# Shaping an antibody against a bacterial toxin

A tyrosine lies on one strand of the target, a toxin from Actinomycetota, in a site that also offers valines, acidic side chains, a helix and a proline-containing loop. The binder is an antibody Fv, numbered sequentially along each chain. Every structure and binding outcome here comes from computer prediction, not from measurement.

Target sequence: MEILRSAFRHGVADEDIHHALRGALAVDEVGEDPLRYLVLGPDRAGNLLELVVLDRPQGPAVIHAMGMRPKYRSLLPKGW

Starting design: VH: EVQLVESGGGLVQPGGSLRLSCAASGYTNNYYLMNWVRQAPGKGLEWMGWIRTRTGNTIYADSVKGRFTFSLDTSKSTAYLQMNSLRAEDTAVYYCARQDVVIRDTYWGQGTLVTVSS VL: DIQMTQSPSSLSASVGDRVTITCKASQNVYSNLAWYQQKPGKAPKALIYSASYLSSGVPYRFSGSGSGTDFTLTISSLQPEDFATYYCQQIYSDPWTFGQGTKVEIK

Structure prediction before any mutation:
């Protein structure tokens, strides 16, 4: 998994991006050409992040990471 | 926790058919590839192909193309491997392996043994 | 097809040793490489994804490195429970080929 420079614009640490990816609670397809995924998952402190992952031929890349906006709460599994 | 349980293995004669199941349990989404991998006794791992759960698209290794078919029943969270025209060289433990499309990490089932023998 | 060649095919080492296993791809696979551990009579278990990231629950003594064609799995201090066969797999280009495996035996 590559994490592009753009993913760090909102100050989310590398380790928190990886934590959220490993513990992903929701994944949704949000774009095509190339495929894009919205990923919701917790950072190391348990705070929810929203990530955007690009499905490139050479492998997936995180292009965006920030604190999860409330509008995505409906995508989470029950109990979150 | 996601769990994968293969079933349907057993003894079958050459030329016969068998259907394997791979049942997923726990919380899952439909954004993964279900891989089938086999291991002949005392041998290494052989990738057989995958089915993309969101679309049903499949890729088969040449060794099984035309004889084996992957399918899904998403209402049961189950993938199937239909094996036809079985040969002695198809004797192996058959694994399903769930690969997340985002991080590309893999979760393996415990395997089911298929023996093709007269 | 992309061929994956592991070295060595087998090794013996003592508890506490640093163990290094290599995997070479016949073509550039970028970081699309996984490492698996398989103990006798058991299913494979994921160790490393995307060349260098630990799968969930994997002890920190395991690490992966490399990109392109040359990849390394390292066990920093071998434990008795690390007796197993290790496989690399490229997941870049169909067919997603495995290496032939490396058997690690405890002296």
């Amino acid at each position: 998994m590559e994490i592009l420079r753009s993913a760090f614009r909102h100050g989310v640490a590398d380790e928190d991006i990886h934590h959220a990816l490993r513990g992903a609670l929701a994944v949704d397809e949000v774009g095509e050409d190339p495929l894009r995924y919205l990923v919701l998952g917790p950072d190391r402190a348990g705070n929810l992040l929203e990530l955007v992952v690009l499905d490139r031929p050479q492998g997936p890349a995180v292009i965006h990471a920030m604190g999860m906006r409330p509008k995505y709460r409906s995508l989470l599994p029950k109990g979150w | 926790e996601v769990q994968l349980v293969e079933s349907g293995g057993g003894l079958v004669q050459p030329g016969g058919s068998l259907r394997l199941s791979c049942a997923a349990s726990g919380y899952t989404n439909n954004y993964y590839l279900m891989n089938w991998v086999r291991q002949a006794p005392g041998k290494g791992l052989e990738w057989m192909g995958w089915i993309r759960t969101r679309t049903g698209n499949t890729i088969y290794a040449d060794s099984v193309k035309g004889r084996f078919t992957f399918s899904l029943d998403t209402s049961k969270s189950t993938a199937y491997l239909q094996m036809n025209s079985l040969r002695a060289e198809d004797t192996a433990v058959y694994y399903c392996a769930r690969q997340d499309v985002v991080i590309r990490d893999t979760y393996w089932g415990q395997g089911t043994l298929v023996t093709v023998s007269s | 097809d992309i061929q994956m060649t592991q070295s060595p095919s087998s090794l013996s080492a003592s508890v506490g040793d640093r163990v290094t296993i290599t995997c070479k791809a016949s073509q550039n696979v970028y970081s699309n490489l996984a490492w698996y551990q398989q103990k006798p009579g058991k299913a494979p278990k994921a160790l490393i994804y995307s060349a260098s990231y630990l799968s969930s629950g994997v002890p920190y003594r395991f690490s992966g490195s490399g990109s392109g064609t040359d990849f390394t799995l390292t066990i920093s201090s071998l434990q008795p429970e690390d007796f197993a066969t290790y496989y690399c797999q490229q997941i870049y280009s169909d067919p997603w080929t495995f290496g032939q495996g490396t058997k690690v035996e405890i002296k």

At the outset, the heavy-chain loops cover target Tyr37 and its neighbours and form salt bridges with target Glu29 and Asp55. The light chain meets target Met1, His18 and Gln58. Each mutant is built from and compared with the reference, the best design so far.

## 1. What does heavy-chain Arg104Tyr do?

Result: The predicted loss is large, and the reference stays. In CDR-H3, the arginine forms a salt bridge with target Asp55 and rests against Pro60. The mutant cannot be placed reliably on the target, probably because neutral tyrosine cannot supply that charge pairing.

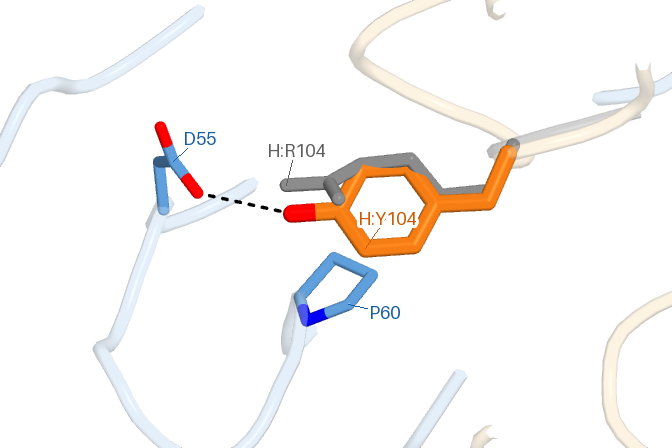
Heavy-chain Arg104Tyr beside target Asp55 and Pro60, with the old side chain gray, the new one orange and target residues blue. Throughout, dashed lines are the polar contacts of just the one model drawn; the text follows the consensus of the predictions, so the two can differ.

## 2. How do heavy-chain Thr28Ile and light-chain Tyr92Ser fare?

Result: The modelled interface improves, and this mutant becomes the reference. In CDR-H1, isoleucine reaches target Pro77, a suitably nonpolar partner, where threonine has no stable contact. In CDR-L3, tyrosine grazes target Pro57 and Gln58, while serine grazes only Pro57.

Other contacts shift too. Heavy-chain Arg54 gains a salt bridge with target Asp28, while heavy-chain Tyr31 and light-chain Asn32 lose hydrogen bonds to the backbone of target Glu29 and Gln58, respectively. Neither change can be credited alone.

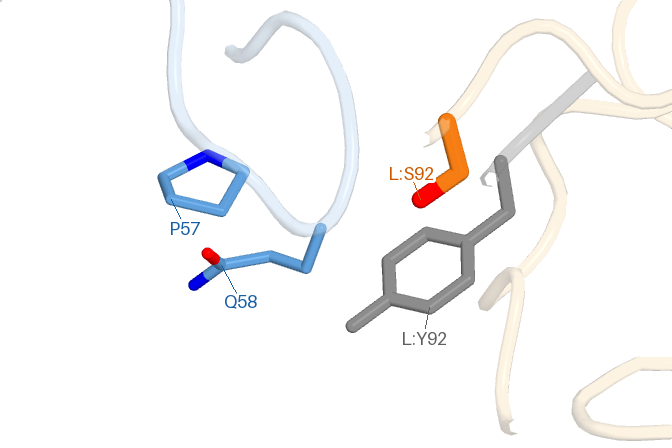
Light-chain Tyr92Ser with target Pro57 and Gln58.

## 3. What follows from heavy-chain Arg52Asn?

Result: Predicted binding is about the same, so the reference stands. The CDR-H2 arginine hydrogen-bonds to target Tyr37, and the shorter asparagine loses that link. Heavy-chain Tyr31 now packs against the same target ring, which may compensate.

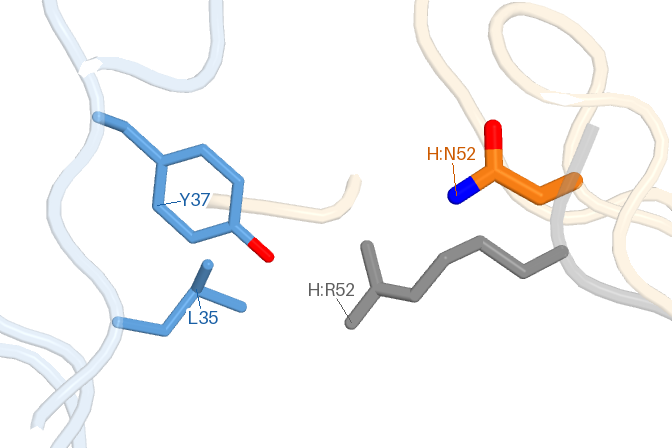
Heavy-chain Arg52Asn with target Leu35 and Tyr37.

## 4. What about heavy-chain Ile28Met with light-chain Leu54Trp?

Result: The modelled interface holds level, and neither change is kept. Methionine gives up the isoleucine's contact with target Pro77, and the CDR-L2 tryptophan loses the leucine's faint touch on target Arg22. Light-chain Tyr53 gains packing against target His18. The two lost contacts appear dispensable.

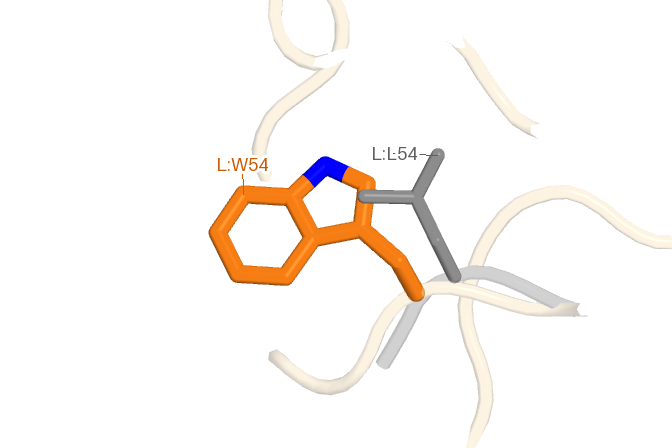
Light-chain Leu54Trp, with no target residue near enough to draw.

## 5. How do light-chain Tyr30Ile and Tyr53Val fare?

Result: The modelled interface deteriorates sharply, and both changes are dropped. In the reference, Tyr30 of CDR-L1 lies against target Pro57 and Gln58, and Tyr53 of CDR-L2 hydrogen-bonds to the backbone of target Met1. With smaller, branched side chains at both positions, no dependable binding arrangement emerges. Either change, or both, could be responsible.

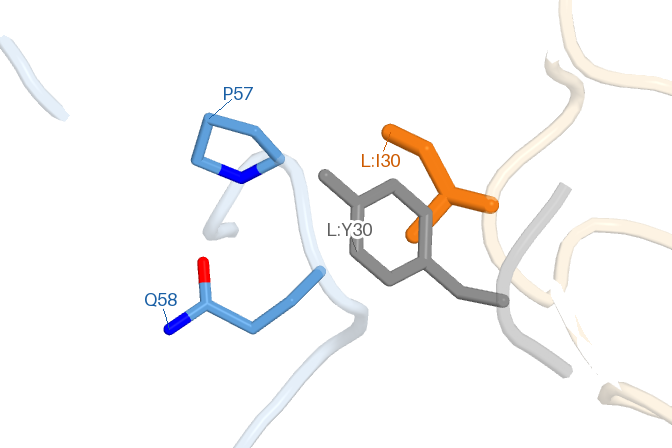
Light-chain Tyr30Ile with target Pro57 and Gln58.

## 6. What do heavy-chain Arg52Leu and light-chain Ser55Asn do?

Result: The pair brings a predicted loss and is set aside. Leucine cannot make the arginine's hydrogen bond to target Tyr37, though heavy-chain Tyr31 again packs there. In CDR-L2, asparagine brushes target Arg22, where serine has no lasting contact. Mutant 3 loses the same hydrogen bond without penalty, so the cause may be leucine itself or the light-chain change.

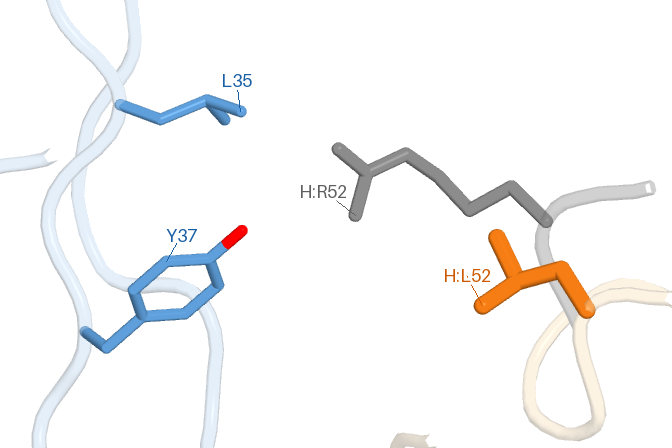
Heavy-chain Arg52Leu with target Leu35 and Tyr37.

## 7. What comes of light-chain Ser31Leu with Asn32His?

Result: A large predicted loss leaves the reference in place. In CDR-L1, Ser31 skims target Gln58, and Asn32 hydrogen-bonds to the backbone of target Pro57. The mutant has no trustworthy placement. Bulkier side chains may crowd this target loop, but their separate effects are unknown.

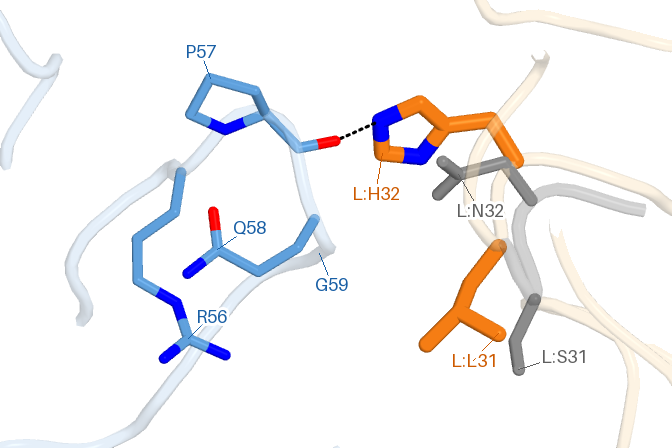
Light-chain Ser31Leu and Asn32His beside the target stretch from Arg56 to Gly59.

## 8. What does light-chain Tyr49Pro do?

Result: There is no clear predicted gain or loss, and the change is not kept. This framework tyrosine hydrogen-bonds to target Arg22, which proline does not contact steadily. Light-chain Tyr53 packs against Arg22 instead, perhaps offsetting the loss, while the heavy chain trades several contacts around target Tyr37.

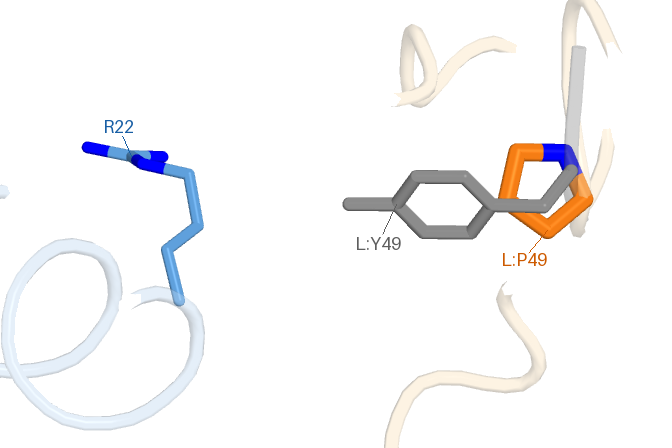
Light-chain Tyr49Pro with target Arg22.

## 9. How does light-chain Tyr30Gln fare?

Result: The modelled interface deteriorates severely, so tyrosine stays. Its ring covers target Pro57 and Gln58, whereas the glutamine mutant finds no reliable position on the target. A broad aromatic face probably suits this loop better than a flexible polar chain, which would also fit mutant 5.

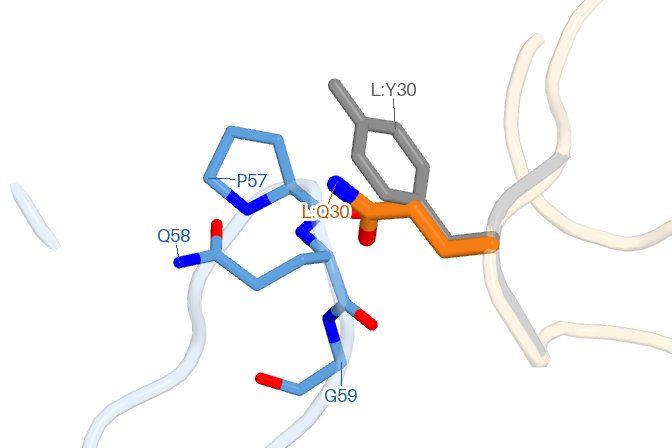
Light-chain Tyr30Gln, laid onto the earlier design's pose, with target Pro57, Gln58 and Gly59.

## 10. What follows from light-chain Asn32Thr?

Result: The outcome is a predicted loss, and the reference is retained. The hydrogen bond to the backbone of target Pro57 disappears, as does the one between light-chain Tyr49 and target Arg22. Threonine is polar but probably too short to stand in for the asparagine amide. Together with mutant 7, this suggests a need for precise reach and shape.

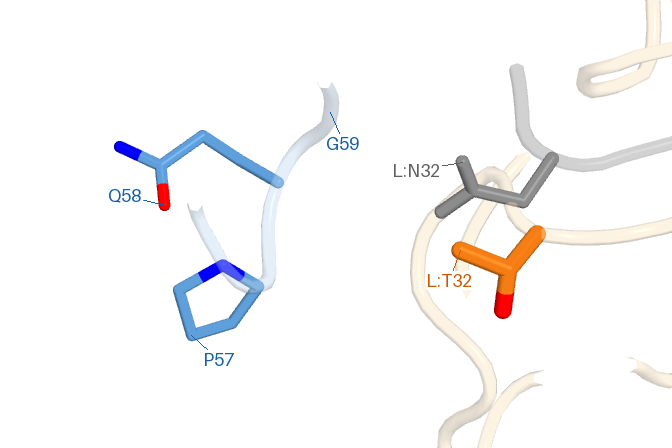
Light-chain Asn32Thr with target Pro57, Gln58 and Gly59.

## 11. What does heavy-chain Arg104Lys do?

Result: A large predicted gain makes this mutant the reference. Lysine keeps both the salt bridge with target Asp55 and the packing against Pro60. Elsewhere, light-chain Tyr53 gains contact with target His18, while heavy-chain Arg54 loses target Asp28 and light-chain Tyr30 loses target Pro57. The compact charged tip of lysine may fit better, but the contacts do not explain the size of the gain.

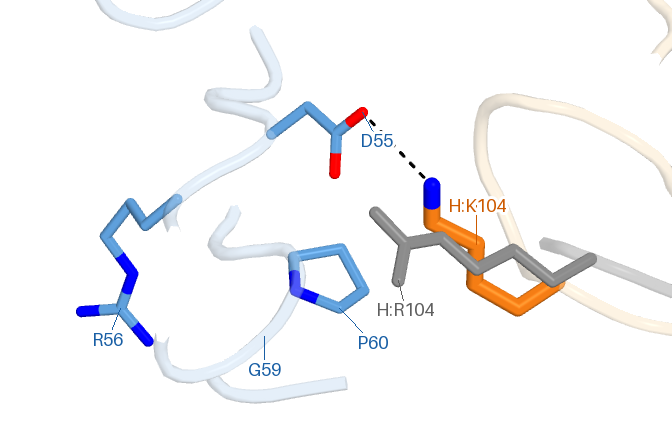
Heavy-chain Arg104Lys with target Asp55, Arg56, Gly59 and Pro60.

## 12. What about light-chain Asp94Asn?

Result: The prediction is essentially unchanged, and aspartate stays. Neither side chain at this CDR-L3 position holds a contact with the target, which likely explains why removing the charge matters so little.

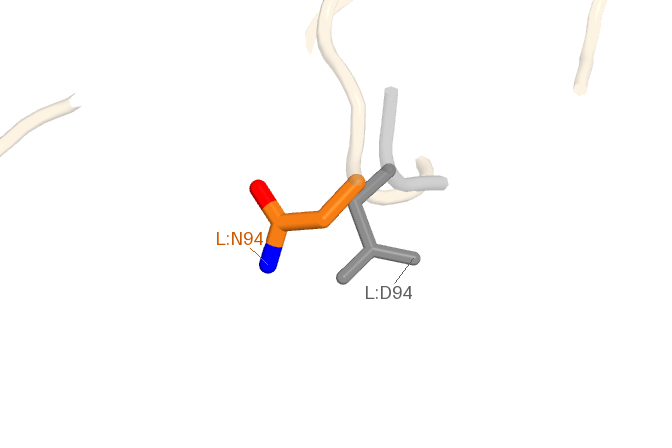
Light-chain Asp94Asn, with no target residue close enough to show.

## 13. How does heavy-chain Tyr31Phe fare?

Result: The modelled interface deteriorates, and the change is discarded. Both CDR-H1 rings pack against target Val27. Heavy-chain Arg54 regains its salt bridge with target Asp28, while light-chain Tyr53 loses target His18. Phenylalanine lacks only the hydroxyl, which may suit the polar surroundings of target Asp28 and Glu29.

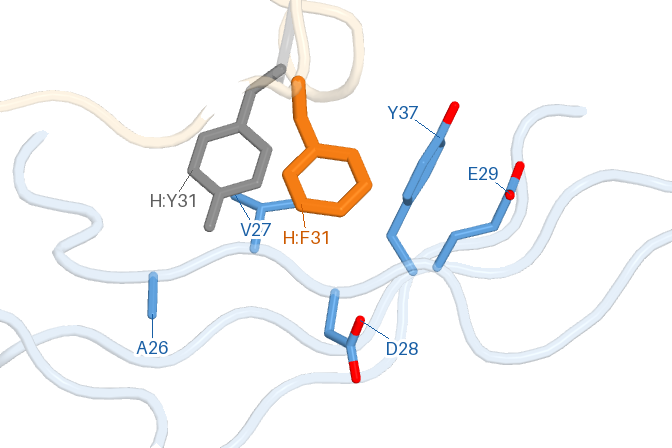
Heavy-chain Tyr31Phe with target Val27, Asp28, Glu29 and Tyr37.

## 14. What comes of light-chain Ser55Trp?

Result: The predicted loss is large, so serine remains. Neither residue contacts the target consistently, leaving the loss unexplained by contacts. Tryptophan may disturb the antibody's own packing, and mutant 6 is also consistent with a preference for a small residue here.

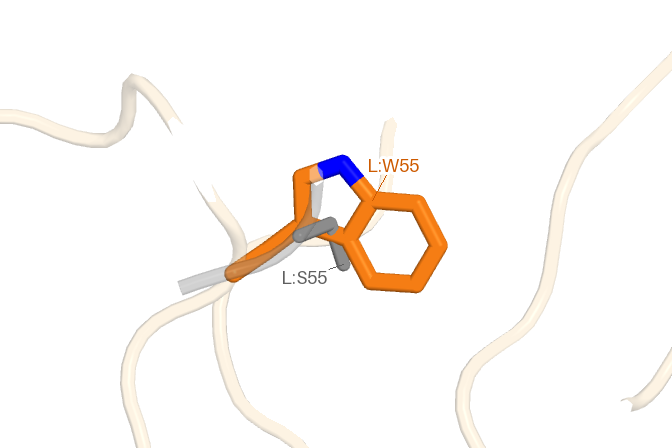
Light-chain Ser55Trp, with no target residue within drawing range.

## 15. What does light-chain Tyr53Leu do?

Result: The modelled interface improves, and the mutant becomes the reference. Leucine keeps the packing against target His18 but gives up the hydrogen bond to the backbone of target Met1, which light-chain Ser50 now supplies. Heavy-chain Arg54 loses some packing against target Glu29. Nonpolar contact with the histidine seems sufficient here, although the valine in mutant 5 remains untested alone.

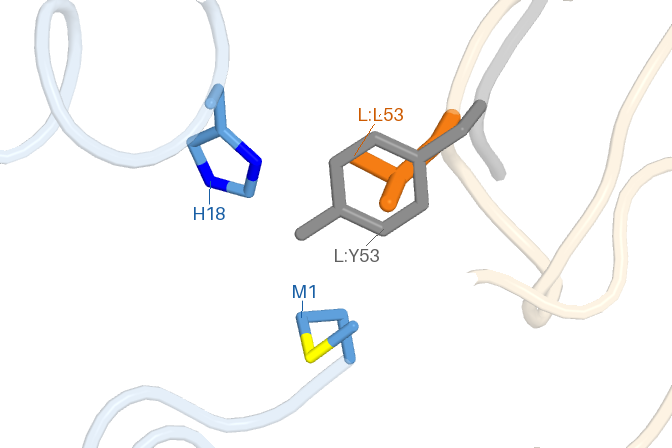
Light-chain Tyr53Leu with target Met1 and His18.

## The resulting design

Mutant 15 is the best overall, carrying heavy-chain Thr28Ile and Arg104Lys with light-chain Tyr53Leu and Tyr92Ser. It shows a large predicted gain over the start, and its interface is modelled with confidence.

Final design: VH: EVQLVESGGGLVQPGGSLRLSCAASGYINNYYLMNWVRQAPGKGLEWMGWIRTRTGNTIYADSVKGRFTFSLDTSKSTAYLQMNSLRAEDTAVYYCARQDVVIKDTYWGQGTLVTVSS VL: DIQMTQSPSSLSASVGDRVTITCKASQNVYSNLAWYQQKPGKAPKALIYSASLLSSGVPYRFSGSGSGTDFTLTISSLQPEDFATYYCQQISSDPWTFGQGTKVEIK

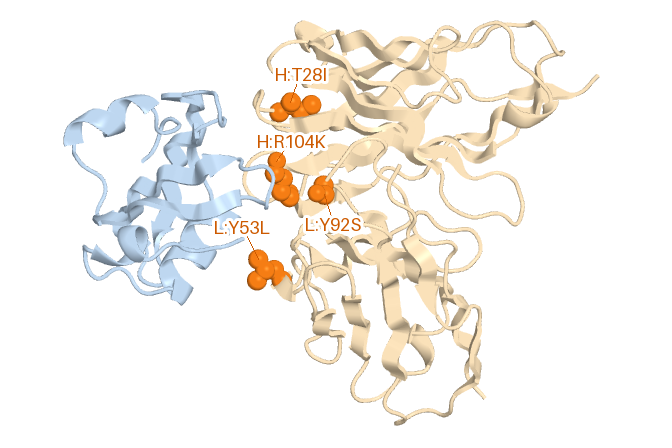
The whole final complex, with the target pale blue, the binder pale orange and side chains that differ from the start as orange spheres.

## What this target wants from a binder

The predictions favor a positive charge at heavy-chain position 104 facing target Asp55, with lysine ahead of arginine. Beside it, heavy-chain Val101, Val102 and Ile103 provide nonpolar cover for target Tyr37, Val27, Val39, Val53, Leu21 and Met1, and heavy-chain Arg54 pairs with target Glu29. These four binder positions are never varied, so their roles rest on modelled contacts alone.

Tyrosine is favored at heavy-chain position 31, against target Val27 to Glu29. The target's Pro57 and Gln58 loop is best served by light-chain Tyr30 for packing and Asn32 for a backbone hydrogen bond. Light-chain Leu53 suits target His18, with light-chain Ser50 bonding to the backbone of target Met1.

The predictions argue against removing the charge at heavy-chain 104 or the hydroxyl at heavy-chain 31. They also disfavor losing the ring at light-chain 30, replacing light-chain Asn32, and placing a bulky residue at light-chain 55, even though that position makes no steady contact with the target.